# Reshaping a minibinder against RNA polymerase subunit 8B

The binder covered an exposed β-strand of its target, together with neighbouring loops and a short helix. That target was subunit 8B of DNA-directed RNA polymerases II, IV and V from Solanaceae, and the binder was a 63-residue miniprotein. All structures and binding effects were computed rather than measured.

Target sequence: MDAFHFDEIIKVLKVDADGKKYDKVSRIEAESSDGATSFQLDIHSELYPMKRKELYRMVISTSLHMDGSAATSYPPEGKSLADKFEYIVHGLVYKVSMDGSGPDKKVVVYVSFGGLQLMLKSDPLKAQKFKLDQKLFLLLRKMVK

Starting binder: MSRFEFRFEANGRRLRIEIDLDTGSIDFRIDPDMYIRLNLKKDPEEMLDLLRKMLDYALSIVR

The two are predicted to dock like this:
């Protein structure tokens, strides 16, 4: 799916590990279930609280269309991908960098959702679809069990 | 009617909040760069409490 840049189950590892900097925002540290991708995600803790050890399906996509077709500026009328998730934010890739060198290097992608940050760190192949100045949706749904 | 929309402008930024009590969803937008949608399927009383929290958050951003 060209529009889906990421679609994995993630596990919350830490919540506000370095203490709270802002009253209503939590910094979440999480990783994908295969361990290949790690995240720092700012979330509005009163609107969508996330707890340590919880599992979520995380999708990062350029489109809210169910079939991954071309993005629009607005959610489509009728069924959309957003209807299957609990928390949906729209943001912009503002930095893409490399961490390390050689075969163990990682790509670090930074996305801003209106000032709330996502930092995603993964293998170059897994992160290859992320481009500077790209607009993306982040979608979360809590997994039961 | 169980769908409500609020539009206003503060400090040169346009705000839009849409709440749908039938689906339990709330959509929050501050131009040009803020968009949050919540689909939590809460009852109407809980959805109104969520609206209050979204308004508090909006005020914290536009100040």
């Amino acid at each position: 799916m060209d529009a889906f840049h990421f679609d994995e189950i993630i596990k919350v590892l830490k919540v506000d590990a370095d203490g709270k900097k802002y009253d209503k925002v939590s910094r979440i540290e999480a990783e994908s279930s295969d361990g290949a991708t790690s995240f720092q995600l700012d979330i509005h803790s009163e609107l969508y609280p996330m707890k340590r050890k919880e599992l979520y399906r995380m999708v990062i996509s350029t489109s809210l269309h169910m079939d991954g077709s071309a993005a629009t500026s607005y959610p489509p009328e009728g069924k959309s991908l957003a209807d299957k998730f609990e928390y949906i934010v729209h943001g912009l890739v503002y930095k893409v960098s490399m961490d390390g060198s050689g075969p163990d290097k990682k790509v670090v992608v930074y996305v801003s959702f209106g000032g709330l940050q996502l930092m995603l760190k993964s293998d170059p192949l897994k992160a290859q679809k992320f481009k500077l100045d790209q607009k993306l949706f982040l979608l979360l749904r809590k997994m039961v069990k | 009617m169980s769908r409500f929309e609020f539009r206003f402008e503060a400090n040169g930024r346009r705000l839009r909040i849409e709440i749908d009590l039938d689906t339990g969803s709330i959509d929050f937008r501050i131009d040009p760069d803020m968009y949050i949608r919540l689909n939590l399927k809460k009852d109407p009383e809980e959805m109104l409490d969520l609206l209050r929290k979204m308004l508090d958050y909006a005020l914290s951003i536009v100040r």

At the start, the binder's fourth strand paired with the target's strand, with backbone hydrogen bonds joining binder Tyr35, Arg37 and Asn39 to target His90, Ile88 and Glu86. The binder's helix lay against target His44 and Leu47. A script chose replacements in the binder, building each mutant on the best design so far, called the baseline.

## Mutant 1

Relative to the baseline, changing aspartate 33 to glutamate and leucine 48 to phenylalanine did not appreciably alter the predicted association. Residue 33, on the fourth strand, only grazed target His90 and Gly114 in either form, and helix residue 48 had no lasting contact. Neither replacement was kept.

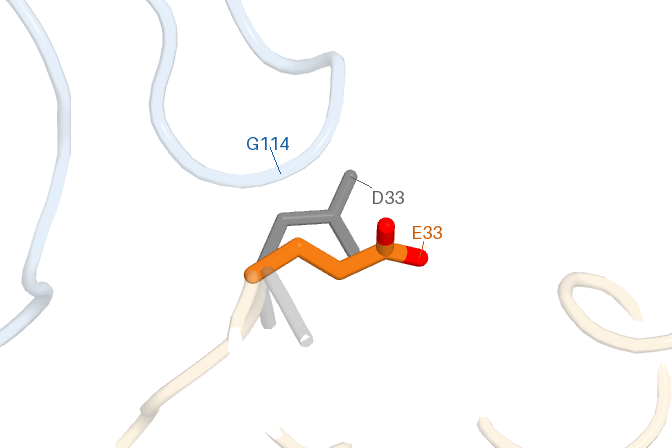
Aspartate 33 (gray) to glutamate (orange), with target Gly114 (blue). Here and below, any dashes link polar atoms that lie close in one sampled model; some don't hold up in repeat predictions, and the text doesn't count them.

## Mutant 2

There was reason to expect that arginine 37 to glutamine with leucine 38 to phenylalanine made binding much weaker. Glutamine kept the strand pairing and hydrogen-bonded to target Tyr74, but lost arginine's salt bridge to Asp83 and its contact with Ala82. Phenylalanine added target Tyr48 to leucine's partners, Leu47 and Tyr87. Either the lost charge or the bulkier ring could have been responsible, and both replacements were dropped.

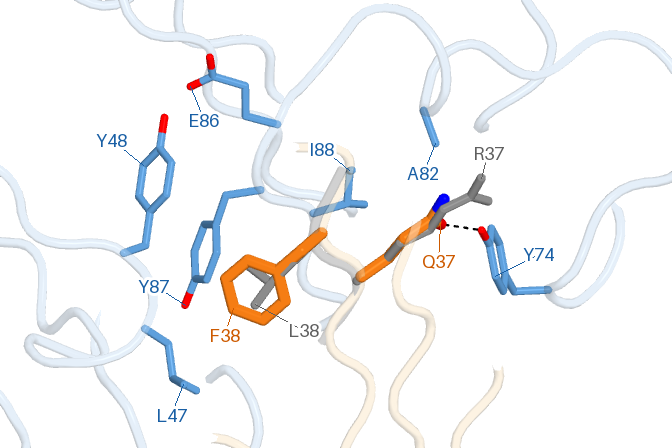
Arginine 37 to glutamine and leucine 38 to phenylalanine, with target Leu47, Tyr48, Tyr74, Ala82, Tyr87 and Ile88.

## Mutant 3

Changing methionine 34 to alanine and leucine 50 to valine greatly weakened predicted affinity. Methionine had rested against target Gly114, which alanine hardly reached, and binder Tyr35 lost its contact with target Val89. Helix residue 50 only skimmed target Leu47 in either form. Shorter side chains probably buried less surface, though their effects could not be separated. The baseline stood.

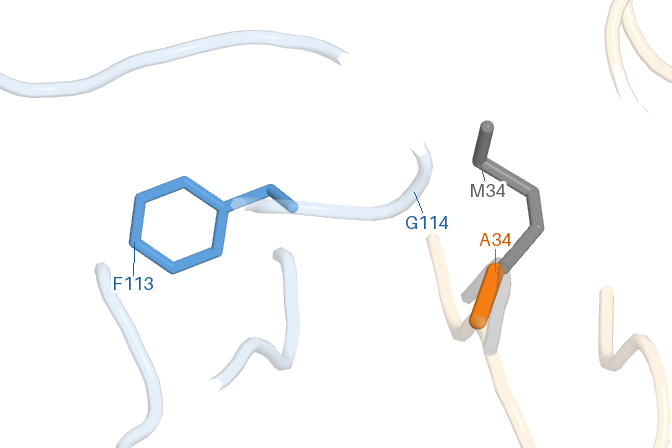
Methionine 34 to alanine, with target Phe113 and Gly114.

## Mutant 4

Compared with the baseline, leucine 40 to phenylalanine plus aspartate 56 to phenylalanine weakened the modelled association. Leucine, in the loop after the fourth strand, had nestled against target Tyr48 and Glu86, while the helix aspartate had brushed target Lys24. Neither ring found a steady partner, suggesting that the extra hydrophobic bulk was poorly placed. Both were discarded.

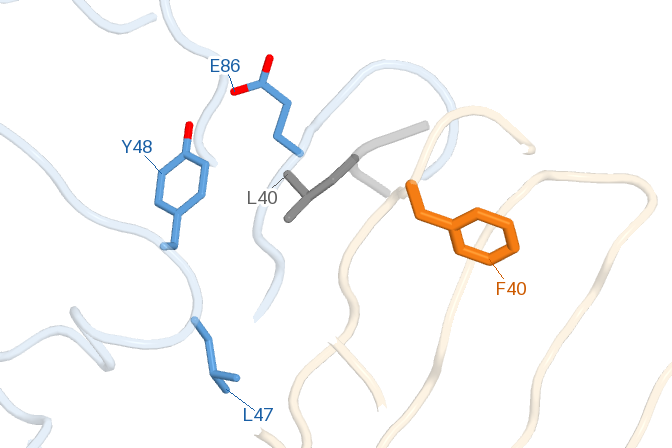
Leucine 40 to phenylalanine, with target Leu47, Tyr48 and Glu86.

## Mutant 5

Arginine 37 to lysine was expected to make binding neither much stronger nor much weaker. Lysine preserved the backbone hydrogen bond and packing with target Ile88, but lost the Asp83 salt bridge and the Ala82 contact. That bridge therefore seemed dispensable, at least while a positive charge remained near this acidic patch. Arginine stayed.

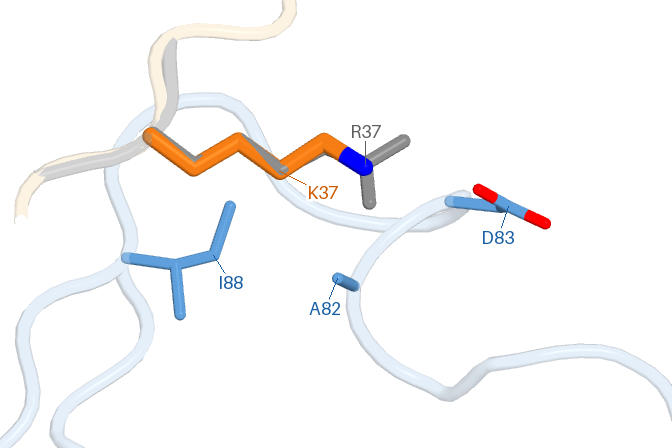
Arginine 37 to lysine, with target Ala82, Asp83 and Ile88.

## Mutant 6

Isoleucine 36 to methionine improved predicted affinity. From the middle of the pairing strand, methionine kept isoleucine's contacts with target Tyr87 and Val89 and also reached Leu47. Binder Tyr57 took over from binder Met54 against that same leucine. A longer, flexible, unbranched side chain apparently fitted this hydrophobic patch better, and the mutant became the baseline.

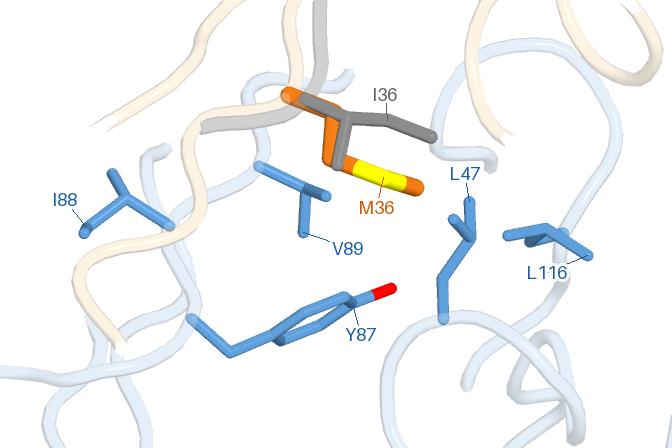
Isoleucine 36 to methionine, with target Leu47, Tyr87, Ile88, Val89 and Leu116.

## Mutant 7

Against the new baseline, arginine 29 to glutamine with leucine 50 to phenylalanine sharply weakened the computed association. Residue 29, on the third strand, lost only a glancing contact with target Pro75. Leucine 50 had been seated against target Leu47, but phenylalanine scarcely met it, and binder Tyr57 gave way to Met54 there. Disturbed helix packing was a plausible cause, though not an isolated one. Neither replacement was retained.

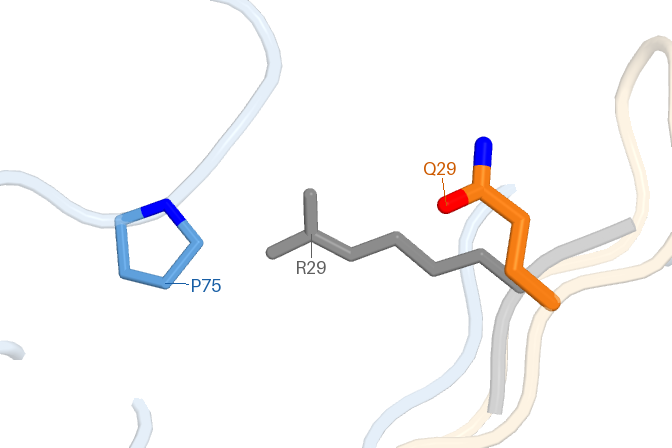
Arginine 29 to glutamine, with target Pro75.

## Mutant 8

There was reason to expect that methionine 36 to glutamate with arginine 37 to leucine made binding far weaker. The mutant could not be placed reliably on the target, so its contacts were unknown. Burying a carboxylate among target Leu47, Tyr87 and Val89 would probably be costly, and leucine removed the positive charge near target Asp83. The pair was rejected.

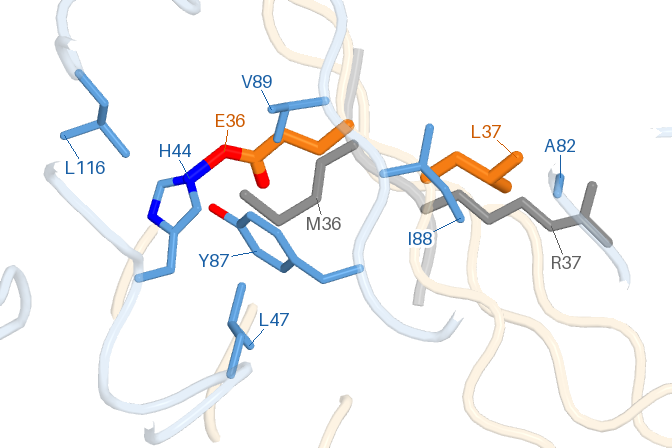
Methionine 36 to glutamate and arginine 37 to leucine, with target Leu47, Ala82, Tyr87, Ile88 and Val89.

## Mutant 9

Tyrosine 57 to aspartate greatly lowered predicted affinity. From the helix, the aromatic ring had covered target His44 and Leu47; aspartate gave up both and formed a salt bridge with target Lys24. An ion pair, which competes with water, apparently could not repay the lost packing. Tyrosine stayed.

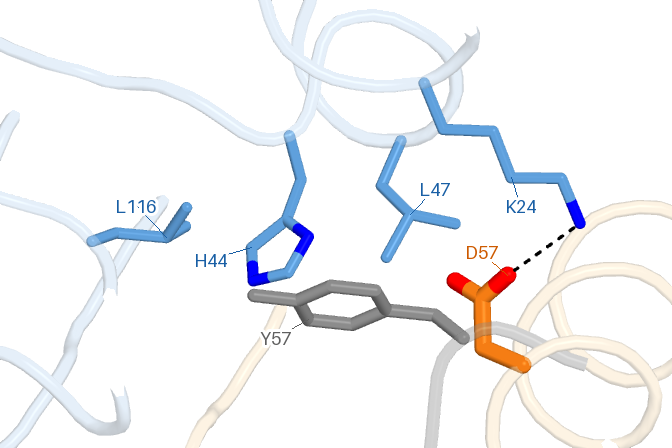
Tyrosine 57 to aspartate, with target Lys24, His44, Leu47 and Leu116.

## Mutant 10

Relative to the baseline, lysine 53 to glutamine weakened the predicted association. Both side chains made only slight contact from the helix with target Glu46 and Leu47, so contacts did not explain the result. Longer-range attraction to the glutamate may have favored lysine, which was retained.

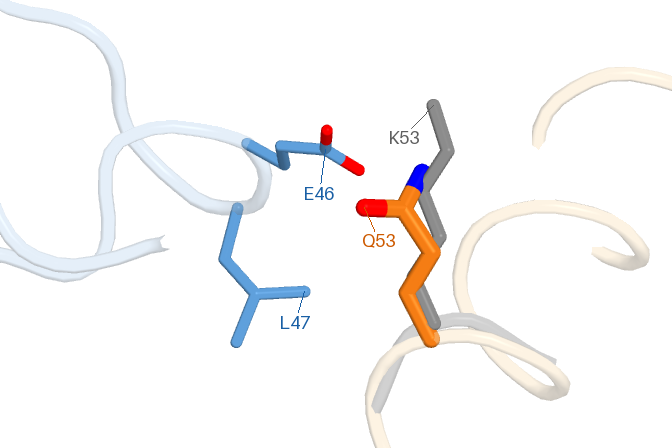
Lysine 53 to glutamine, with target Glu46 and Leu47.

## Mutant 11

Arginine 29 to valine with leucine 38 to valine was expected to make binding much weaker. Valine 29 traded a faint contact with target Pro75 for packing against Tyr74, but valine 38 hardly reached target Leu47 and Tyr87, where leucine had sat. Binder Asn39 also lost its hydrogen bond to target Ala82. Losses along the pairing strand may have outweighed peripheral gains, and the baseline stood.

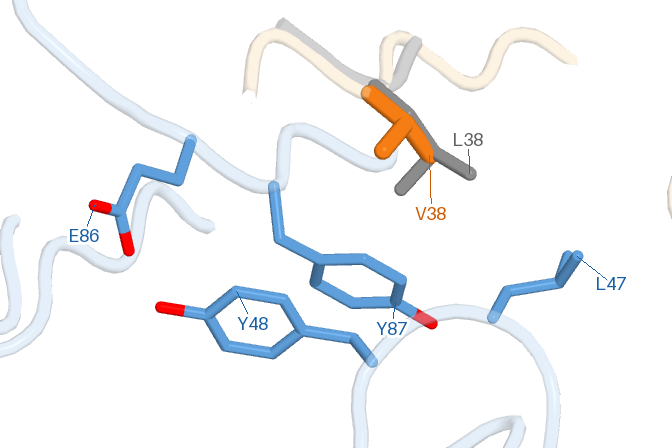
Leucine 38 to valine, with target Leu47, Tyr48, Glu86 and Tyr87.

## Mutant 12

Aspartate 27 to glutamate together with aspartate 33 to glutamate improved predicted affinity. Residue 27, on the third strand, had no stable contact in either form, and residue 33 merely added a light touch on target Gly114 to one on His90. These contacts did not explain the gain, and neither replacement could be credited alone. Both entered the baseline.

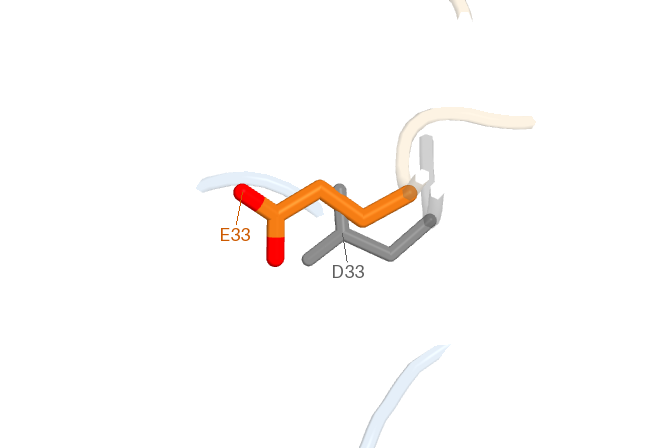
Aspartate 33 to glutamate, with no target residue near enough to draw.

## Mutant 13

Compared with that baseline, tyrosine 35 to valine plus aspartate 43 to proline strengthened the modelled association. Valine gave up tyrosine's packing against target Val89 and His90 but kept the backbone bond to His90. Binder Glu33 gained a salt bridge to target Lys135, while binder Met34 left target Gly114 for Ile88 and formed a backbone hydrogen bond to His90. Loop residue 43 made no steady contact before or after.

Valine favors strands and proline stiffens loops, so either might have helped the binder settle into place. Both were carried forward.

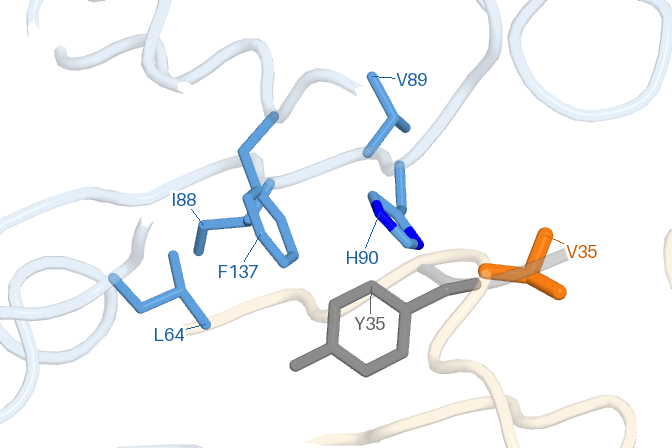
Tyrosine 35 to valine, with target Leu64, Ile88, Val89, His90 and Phe137.

## Mutant 14

There was reason to expect that methionine 34 to leucine left binding about as strong as before. Leucine kept the contacts with target Phe137 and His90, exchanging Ile88 for Tyr74. The site seemed to accept either sizeable hydrophobic residue, and methionine stayed.

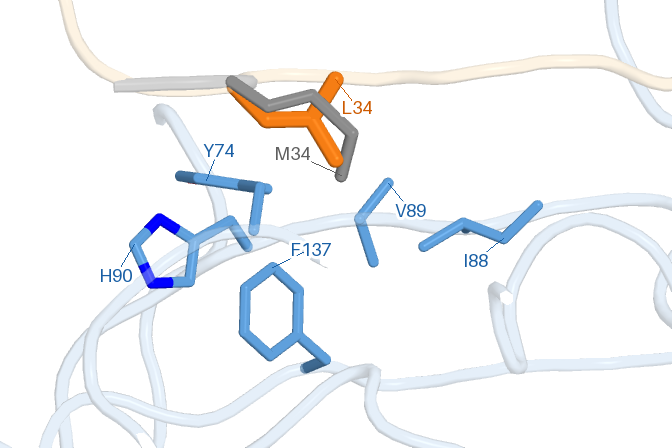
Methionine 34 to leucine, with target Tyr74, Ile88, His90 and Phe137.

## Mutant 15

Isoleucine 61 to leucine left predicted affinity essentially as it was. Near the helix's end, isoleucine had leaned on target Gly114, which leucine only brushed. Close packing there appeared to matter little, and the baseline was unchanged.

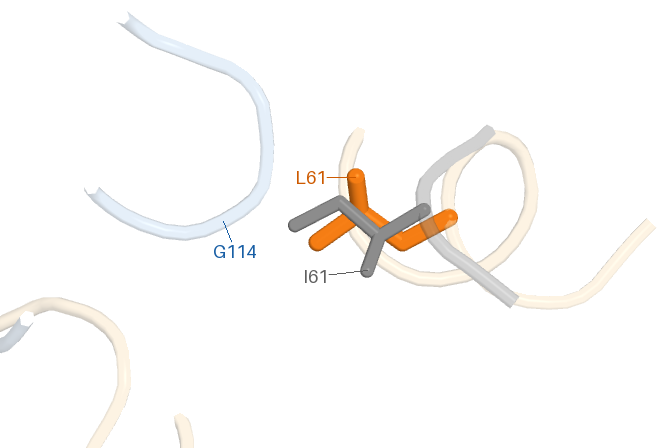
Isoleucine 61 to leucine, with target Gly114.

## Mutant 16

Relative to the baseline, aspartate 56 to glutamate scarcely altered the computed association. Both acids formed a salt bridge with target Lys24, although the longer one also approached the like-charged target Glu46. The conserved charge probably explained the similar result, and aspartate stayed.

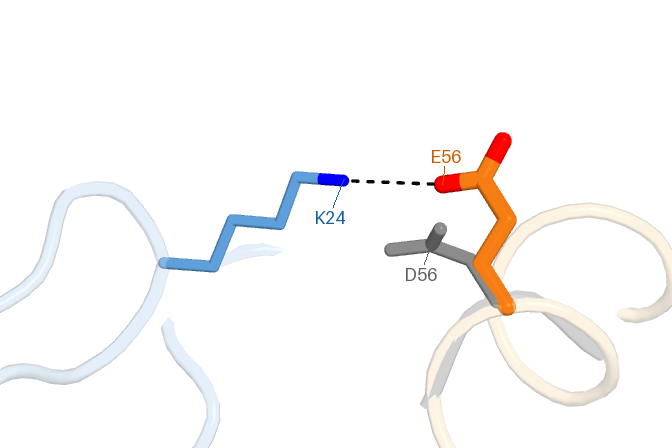
Aspartate 56 to glutamate, with target Lys24.

## Mutant 17

Serine 60 to glutamate was expected to make binding neither clearly stronger nor weaker. Neither residue engaged the target steadily from this helix position. Binder Asp56 lost its bridge to target Lys24, and binder Tyr57 and Ile61 lost their contacts with target Gly114, suggesting that these interactions contributed little. Serine was retained.

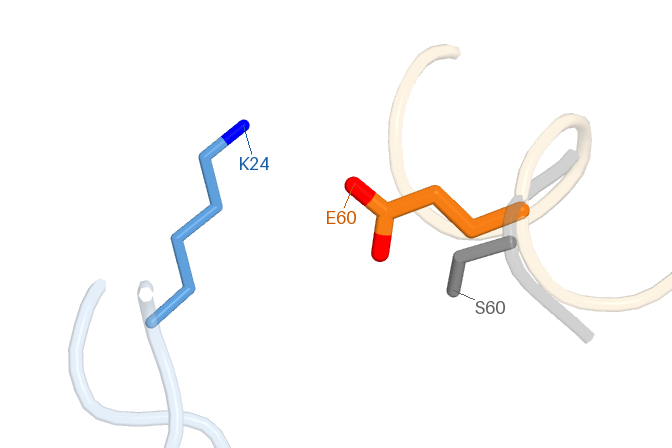
Serine 60 to glutamate, with target Lys24.

## Mutant 18

Leucine 50 to asparagine weakened predicted affinity. The polar amide made little contact with target Leu47, which leucine had covered, and binder Tyr57 slipped off that residue too. Polar bonds to target Lys24 and Gly114 also vanished, but mutant 17 had tolerated that, making lost hydrophobic packing the likelier cause. Leucine stayed.

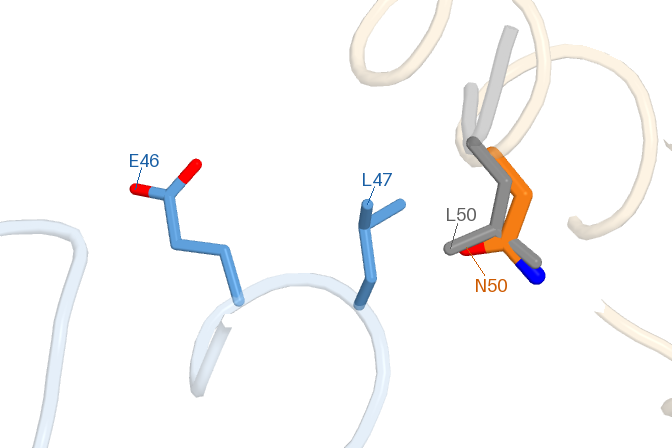
Leucine 50 to asparagine, with target Glu46 and Leu47.

## The final design

Mutant 13 was the best design overall and was predicted to bind far better than the starting binder. It carried Glu27, Glu33, Val35, Met36 and Pro43 in place of the original residues.

Final binder: MSRFEFRFEANGRRLRIEIDLDTGSIEFRIDPEMVMRLNLKKPPEEMLDLLRKMLDYALSIVR

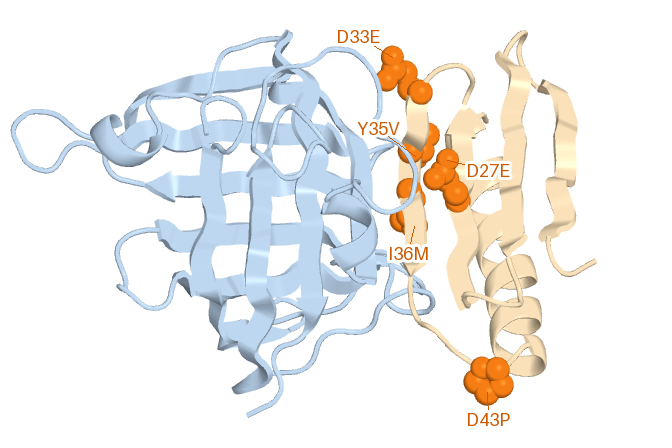
The final complex, with the target pale blue, the binder pale orange and side chains that differ from the start as orange spheres.

## What this target wanted

The predictions favored a binder strand paired with target Glu86 to His90, combined with hydrophobic cover for target Leu47 and Tyr87. On the binder, that meant a long, flexible methionine at 36, leucines at 38, 40 and 50, and tyrosine at 57, although the evidence for 38 and 40 came only from double replacements. Methionine or leucine suited position 34, arginine or lysine suited 37, and lysine was preferred to glutamine at 53. Glu27 with Glu33, and Val35 with Pro43, were favored as pairs.

The predictions argued against polar or acidic residues facing target Leu47. With less certainty, they also disfavored removing the positive charge at binder position 37, shrinking 34, 38 or 50, and putting phenylalanine at 38, 40 or 50. Well-fitted hydrophobic side chains appeared to count for more than individual salt bridges.